User: A tyrosine on a helix of endoribonuclease YbeY, from Myxococcota, borders the site covered by a 66-residue minibinder.

The target sequence is MRERGRGVGCAAMAVLISVEGLSRPAMRASDVRARGERMLQAMRLGDRELSILLCDDATIHALNRDYRHKDKPTDVLAFAMMEGEQSGHAPGVLGDVVISLDTAARQAREHARSLEAEVTTLLAHGVLHLLGLDHRDRTEERRMTARTDLLRAAAKPRRKGSRDRSGSP

The starting binder is MLSLEEKAEIVMKALGGFSQTFRRFFMRRIEGSKTEEKKTEVLRSFLQKYGKEDPEIKELLEEWFR

In silico complex, binder last:
Amino acid sequence: MRERGRGVGCAAMAVLISVEGLSRPAMRASDVRARGERMLQAMRLGDRELSILLCDDATIHALNRDYRHKDKPTDVLAFAMMEGEQSGHAPGVLGDVVISLDTAARQAREHARSLEAEVTTLLAHGVLHLLGLDHRDRTEERRMTARTDLLRAAAKPRRKGSRDRSGSP
Amino acid sequence: MLSLEEKAEIVMKALGGFSQTFRRFFMRRIEGSKTEEKKTEVLRSFLQKYGKEDPEIKELLEEWFR
């Protein structure tokens, strides 16, 4: 039985989160998971399993070395469960997105944005890659950029500052 | 007969060449999936991606997953 009206699509059911190589990650894993959940919900994929690994540079470099099939930057890795679009059926597992928080922090400084914004951009990029967006040509790169922006916007907390009303009655 | 975790161990041993970091990642991924069906999807996808050129792995794919 699923609870309605509050995090339907159920954060815990759709997105798995793990941390490796980081004793005190600068962004909470639960925040990253919630952003992933909102991205999947915006894409109408809330029933798909997504795994997110937050890690250090050493971990992502080792995974990239073993998994690399294309010469791509190593700030994020995406392990697609299925290559490209499925012929006539939707898989139950979307795949994995691996993000180095070490690299994300450096890129956030270089891009003059918060760590949260940078991680969200990397996560959106990884999710879109898992959905079969391939930036093999300029048209696909523009689509990926535009969709990354949409997923970033969808991932923002909707009621981040919503606590008790701080005013008197 | 074999659990999906045991199958995953066999696959990682047979394919070789993966770092210990990748083996941990893969085993954690299998163990973390919520259902046996999703664990099966993960394992099958890995075999298809990395094992399709190995005759023994291809035989296991057909035996385990049709």

How do they meet?

Advisor: All structures and binding changes here come from computation, not experiment. The binder's second helix sets Phe25 against a hydrophobic patch, while its Arg24 and Arg29 pair with target acids. Its third helix reaches target Met81, Val93 and that tyrosine, Tyr67. Each variant is compared with the parent, the best design so far.

User: What does G32M do in the second helix?

Advisor: It scores above the start and becomes the parent. Glycine only grazes target Leu16, whereas methionine rests against Leu16 and Ser18. Covering this strand surface probably outweighs a hydrogen bond lost by binder Ser45.

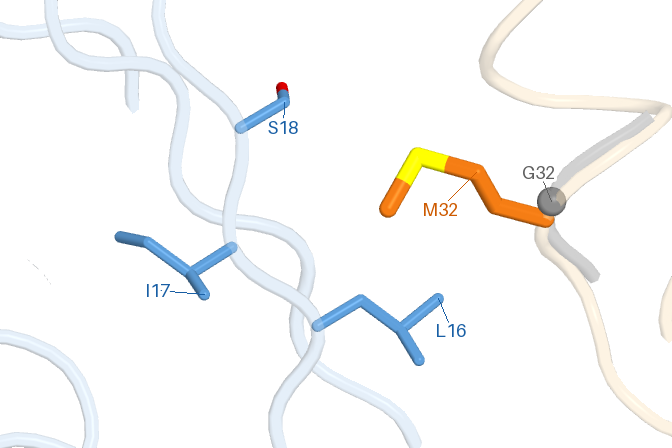
G32M beside target Leu16, Ile17 and Ser18, with the old side chain gray, the new one orange and target residues blue. Only one of the repeated predictions is pictured each time, with dashes for its possible hydrogen bonds; the text follows the consensus of the predictions, so the two can differ.

User: And R66G, at the binder's C-terminus?

Advisor: It is predicted to be neutral, so the parent stays. Neither residue keeps a stable hold on the target.

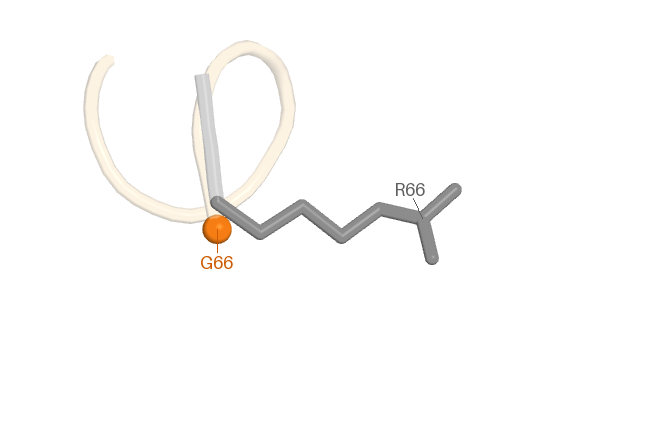
R66G, with no target residue near enough to draw.

User: What about S19R/E41F?

Advisor: Predicted affinity is lower. Binder Ser19, in a loop, hydrogen-bonds to target Asp66 through both backbone and side chain, and arginine keeps neither bond. In the third helix, phenylalanine touches target Met81, Pro91 and Val93 but loses glutamate's bonds to the Gly92 and Val93 backbone. Either loss could be responsible.

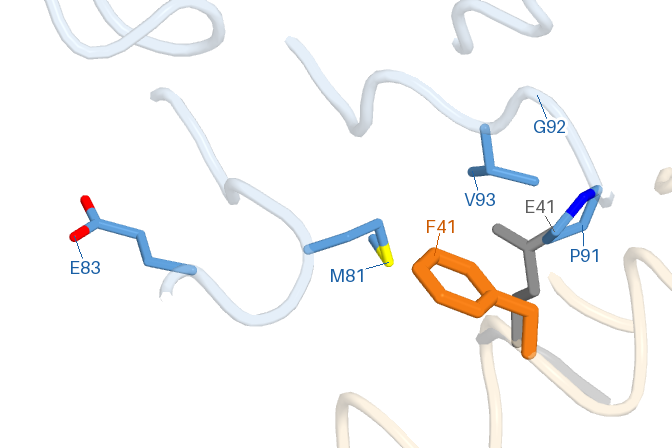
E41F near target Met81, Pro91, Gly92 and Val93.

User: How does E41Q fare alone?

Advisor: It is predicted to be tolerated, without displacing the parent. Glutamine bonds to the backbone of target Pro91 and Val93, suggesting that this loop needs a polar partner more than a negative charge.

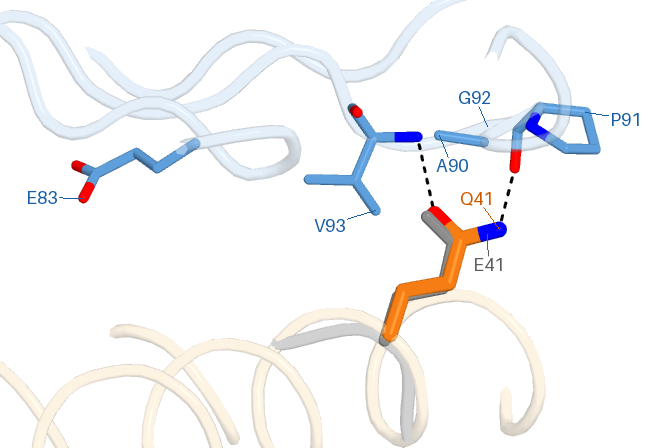
E41Q beside target Pro91, Gly92 and Val93.

User: Does F18Y change anything?

Advisor: It scores level with the parent and is not kept. Both rings lie against target Asp66 from a binder loop, and the hydroxyl finds no new partner.

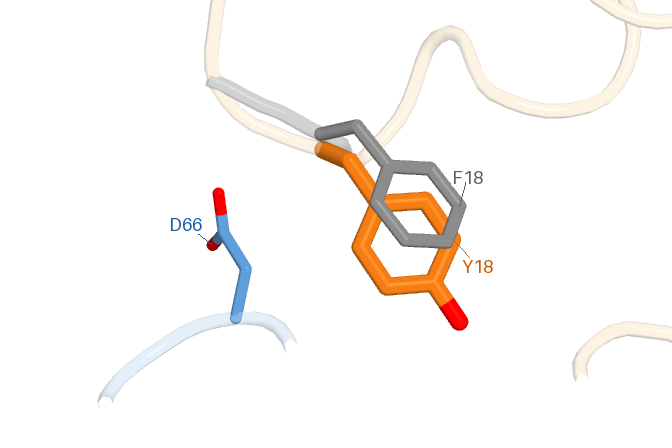
F18Y next to target Asp66.

User: What happens with R28L in the second helix?

Advisor: The predicted effect is negative. Arginine only skims target Ser18 and Leu53, and leucine skims Ser18. Binder Phe22 loses touch with target Phe79, but the contacts offer no clear explanation.

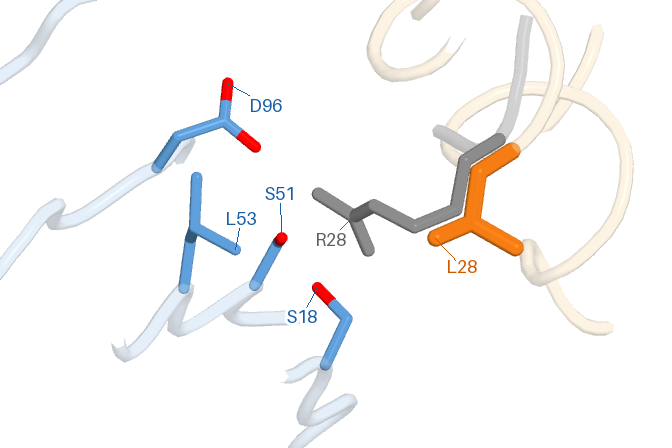
R28L near target Ser18 and Leu53.

User: And F25I?

Advisor: It is predicted to be severely damaging, and the binder can no longer be placed reliably. The parent's ring contacts target Leu53, Leu63, Phe79, Asp96 and Val98. A shorter, branched isoleucine probably cannot span this largely hydrophobic patch.

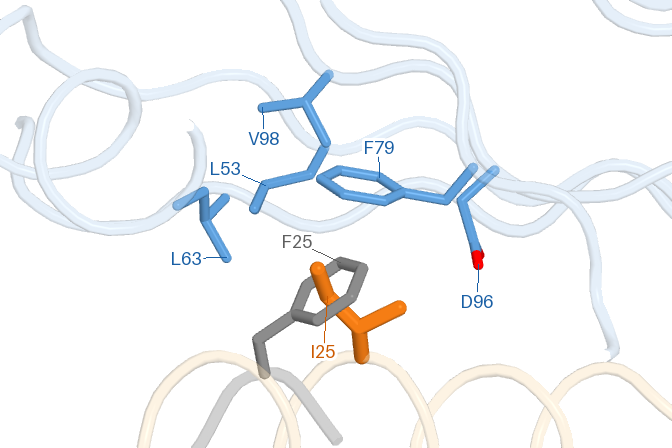
F25I among target Leu53, Leu63, Phe79, Asp96 and Val98.

User: What does F22Q/K38G do?

Advisor: Predicted affinity is about unchanged, so neither mutation is carried forward. Glutamine trades the ring's contacts with target Leu63 and Phe79 for hydrogen bonds with Asp66 and Tyr67. Glycine, in the third helix, gives up most of lysine's contact with target Glu49, Gly92 and Val93. Gains and losses may cancel.

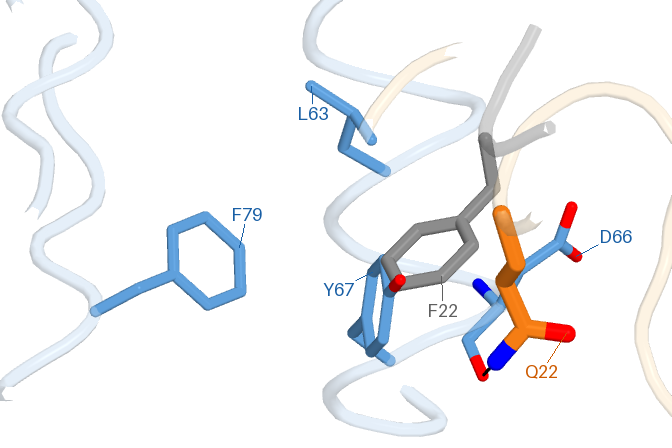
F22Q beside target Leu63, Asp66, Tyr67 and Phe79.

User: How about R24Y/Y50L?

Advisor: This variant scores far below the parent, with no dependable bound arrangement. It removes binder Arg24's salt bridge to target Glu20, while binder Tyr50 only brushes target Asp66 and Tyr67 in the parent. The bridge seems the likelier cause, though the mutations are not separated.

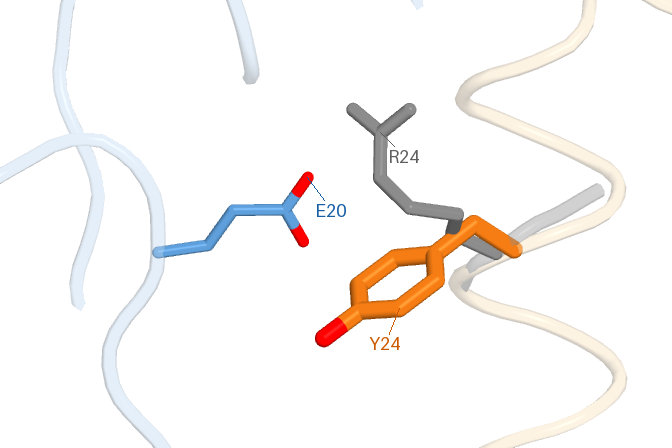
R24Y near target Glu20, with the variant laid onto the parent's pose.

User: And K38N/K49E, both in the third helix?

Advisor: The pair is predicted to be beneficial, and both enter the parent. Asparagine retains contact with target Glu49 and Val93. The binder's new Glu49 mostly releases target Tyr67, whose backbone now bonds to binder Tyr50, and binder Ser45 gains contact with target Met82. This rearrangement may help, but neither mutation can take sole credit.

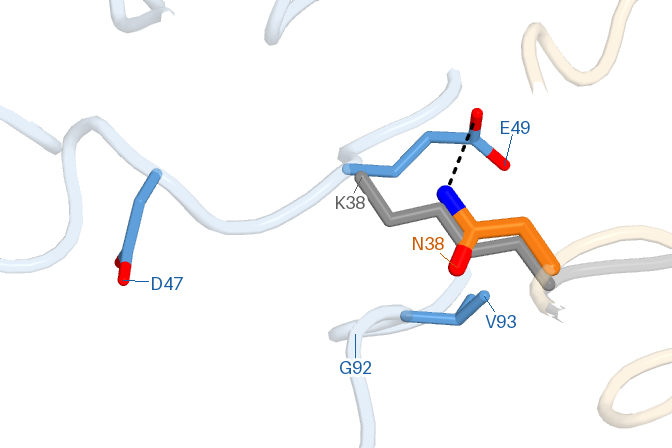
K38N beside target Glu49, Gly92 and Val93.

User: What comes of F26Y/E49K?

Advisor: It scores below the parent. Neither ring at binder position 26 engages the target steadily. The restored lysine hydrogen-bonds to target Tyr67, yet binder Ser45 loses its hold on target Met82. One new bond may not repay what is disturbed nearby.

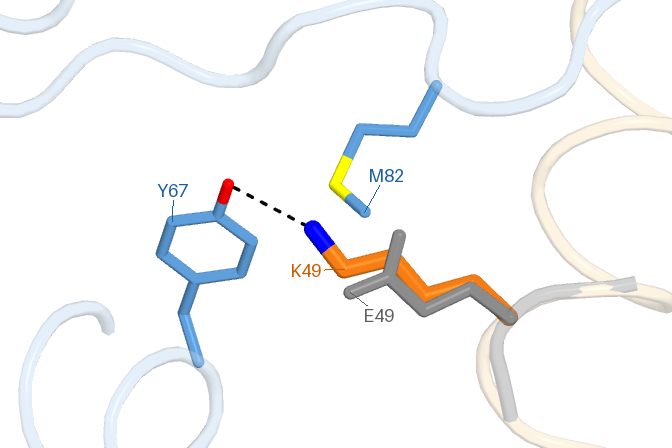
E49K near target Tyr67 and Met82.

User: What about E41Q/Q48F?

Advisor: The predicted effect is negligible, and the parent stands. Glutamine keeps a bond to target Val93's backbone, and phenylalanine extends the third helix's contact from target Met82 to Glu83. Binder Tyr50 lets go of target Tyr67, perhaps offsetting any gain.

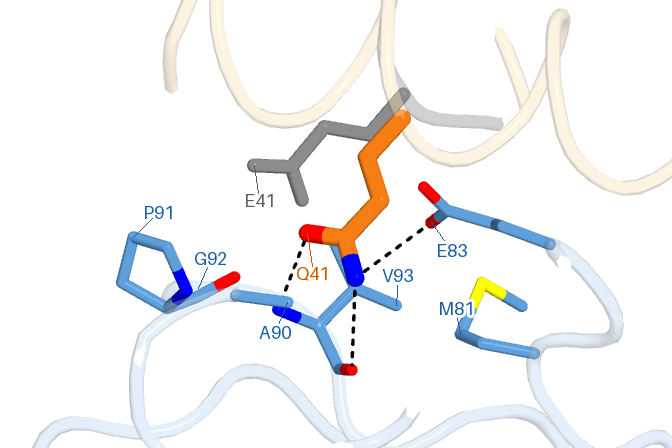
E41Q near target Met81, Pro91, Gly92 and Val93.

User: And the loop mutations S19T/S33V?

Advisor: Predicted affinity is much lower. Threonine preserves both bonds to target Asp66, but valine lacks the hydroxyl that binder Ser33 offers target Glu49. Binder Arg29 also loses its bridge to that glutamate, and binder Lys34 leaves target Leu16. This points to S33V without isolating it.

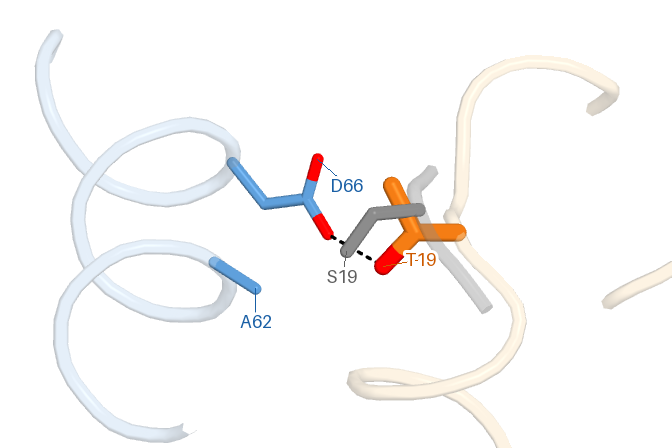
S19T beside target Ala62 and Asp66.

User: How does F22R do?

Advisor: It is predicted to be deleterious. Arginine lies against target Tyr67 instead of Leu63 and Asp66, while binder Phe18, Ser19 and Thr21 each lose a contact with the same target helix. The long, charged chain may unsettle its neighbours.

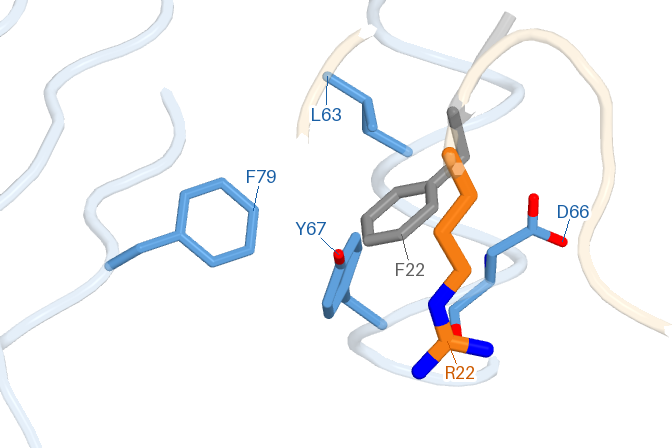
F22R among target Leu63, Asp66, Tyr67 and Phe79.

User: What about F25L?

Advisor: The predicted effect is strongly negative. Leucine still reaches target Leu53 and Asp96, but not Leu63, Phe79 or Val98. Together with isoleucine, this suggests that hydrophobicity is insufficient without the ring's breadth.

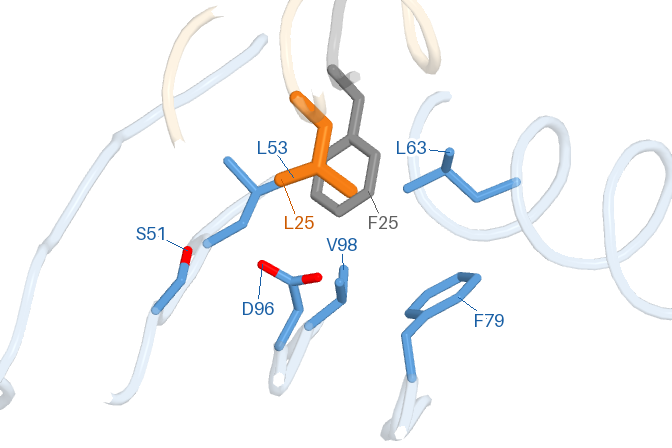
F25L among target Leu53, Leu63, Phe79, Asp96 and Val98.

User: And R29L/Y50W?

Advisor: It scores far below the parent, and its placement is uncertain. Leucine cannot reproduce binder Arg29's salt bridges to target Glu49 and Asp96, and tryptophan replaces a tyrosine bonded to target Tyr67's backbone. Unpaired acids, extra bulk or both could explain it.

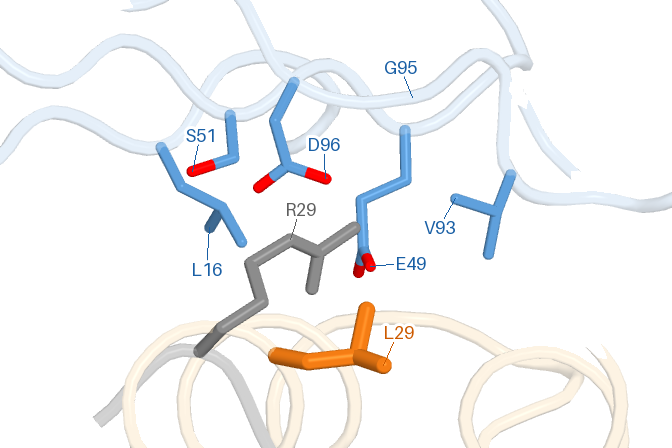
R29L near target Glu49, Ser51 and Asp96, with the variant overlaid on the parent's pose.

User: What does F22A/Y50R do?

Advisor: Predicted affinity is much higher, making this the parent. Alanine gives up target Leu63, keeps Asp66, and adds contact and a backbone hydrogen bond with Tyr67. Arginine still touches Tyr67, though without the former hydrogen bond. Binder Phe18, Phe25 and Phe46 now gather around that tyrosine too. Removing two rings plausibly lets it settle in, despite binder Arg29 losing its bridge to target Glu49, but each mutation's share is unknown.

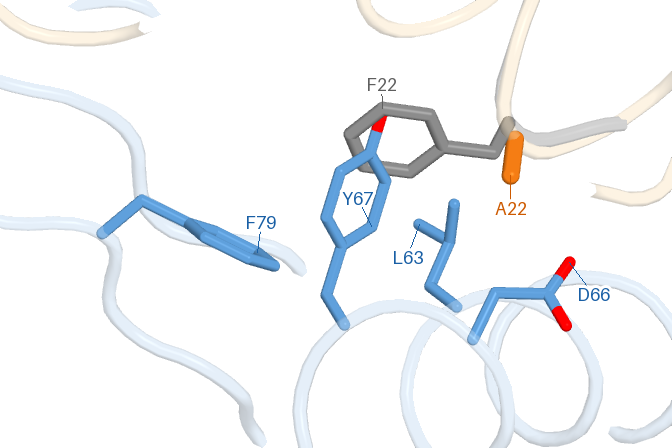
F22A beside target Leu63, Asp66, Tyr67 and Phe79.

User: How about A22T/E49R?

Advisor: The pair is predicted to be damaging. Threonine reaches target Leu63 and bonds to Asp66 but forfeits the backbone bond to Tyr67. Arginine exchanges binder Glu49's salt bridge with target Arg68 for a bond to target Ala80's backbone. Crowding at the first position or charge repulsion at the second could contribute.

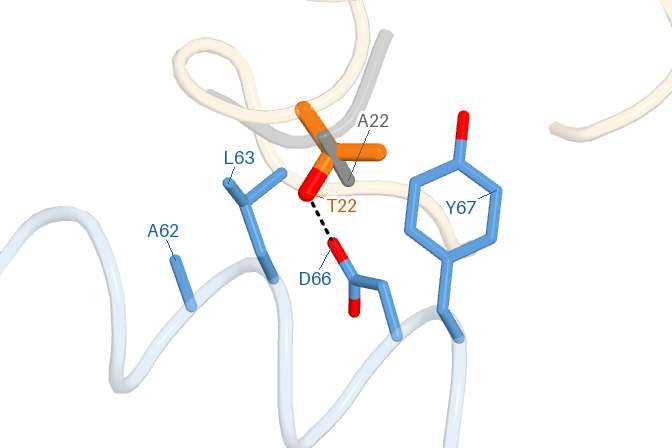
A22T near target Leu63, Asp66 and Tyr67.

User: And R44H/R66Q?

Advisor: It scores about the same as the parent, which is retained. Histidine drops binder Arg44's bond from the third helix to target Met82's backbone, so that bond appears dispensable. The binder's terminal residue still has no lasting contact.

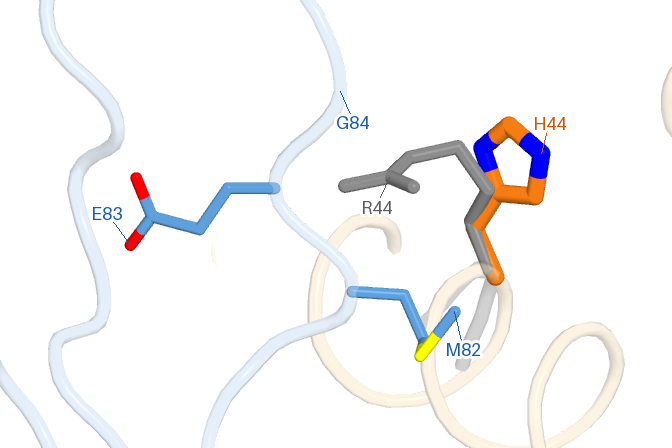
R44H beside target Met82, Glu83 and Gly84.

User: Which design is best overall?

Advisor: The one carrying F22A/G32M/K38N/K49E/Y50R scores far above the start, with a confidently predicted interface.

Its sequence is MLSLEEKAEIVMKALGGFSQTARRFFMRRIEMSKTEENKTEVLRSFLQERGKEDPEIKELLEEWFR

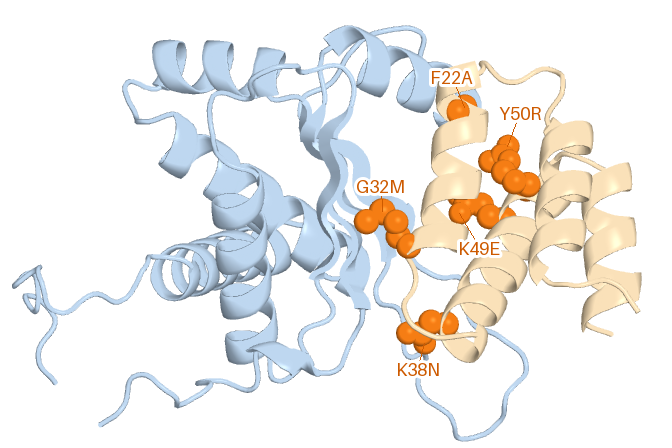
The final complex, with the target pale blue, the binder pale orange and side chains that differ from the start as orange spheres.

User: What does this target want from a binder?

Advisor: The predictions favor phenylalanine at binder position 25, spanning the hydrophobic patch, and methionine at 32, covering target Leu16 and Ser18. They also favor alanine at binder position 22 together with arginine at 50, a combination that surrounds target Tyr67 with binder rings.

Around this core, they favor partners for the target's acids: binder Ser19 for Asp66, Arg24 for Glu20, Arg29 for Asp96 and Ser33 for Glu49, although that evidence comes from paired mutations. Binder position 41 suits glutamate or glutamine for bonding to the target's loop backbone, and position 49 suits glutamate near target Arg68.

On the binder, they disfavor isoleucine or leucine at 25, arginine at 22 and leucine at 28, and, less certainly, a positive charge at 49 or hydrophobic replacements for those polar partners.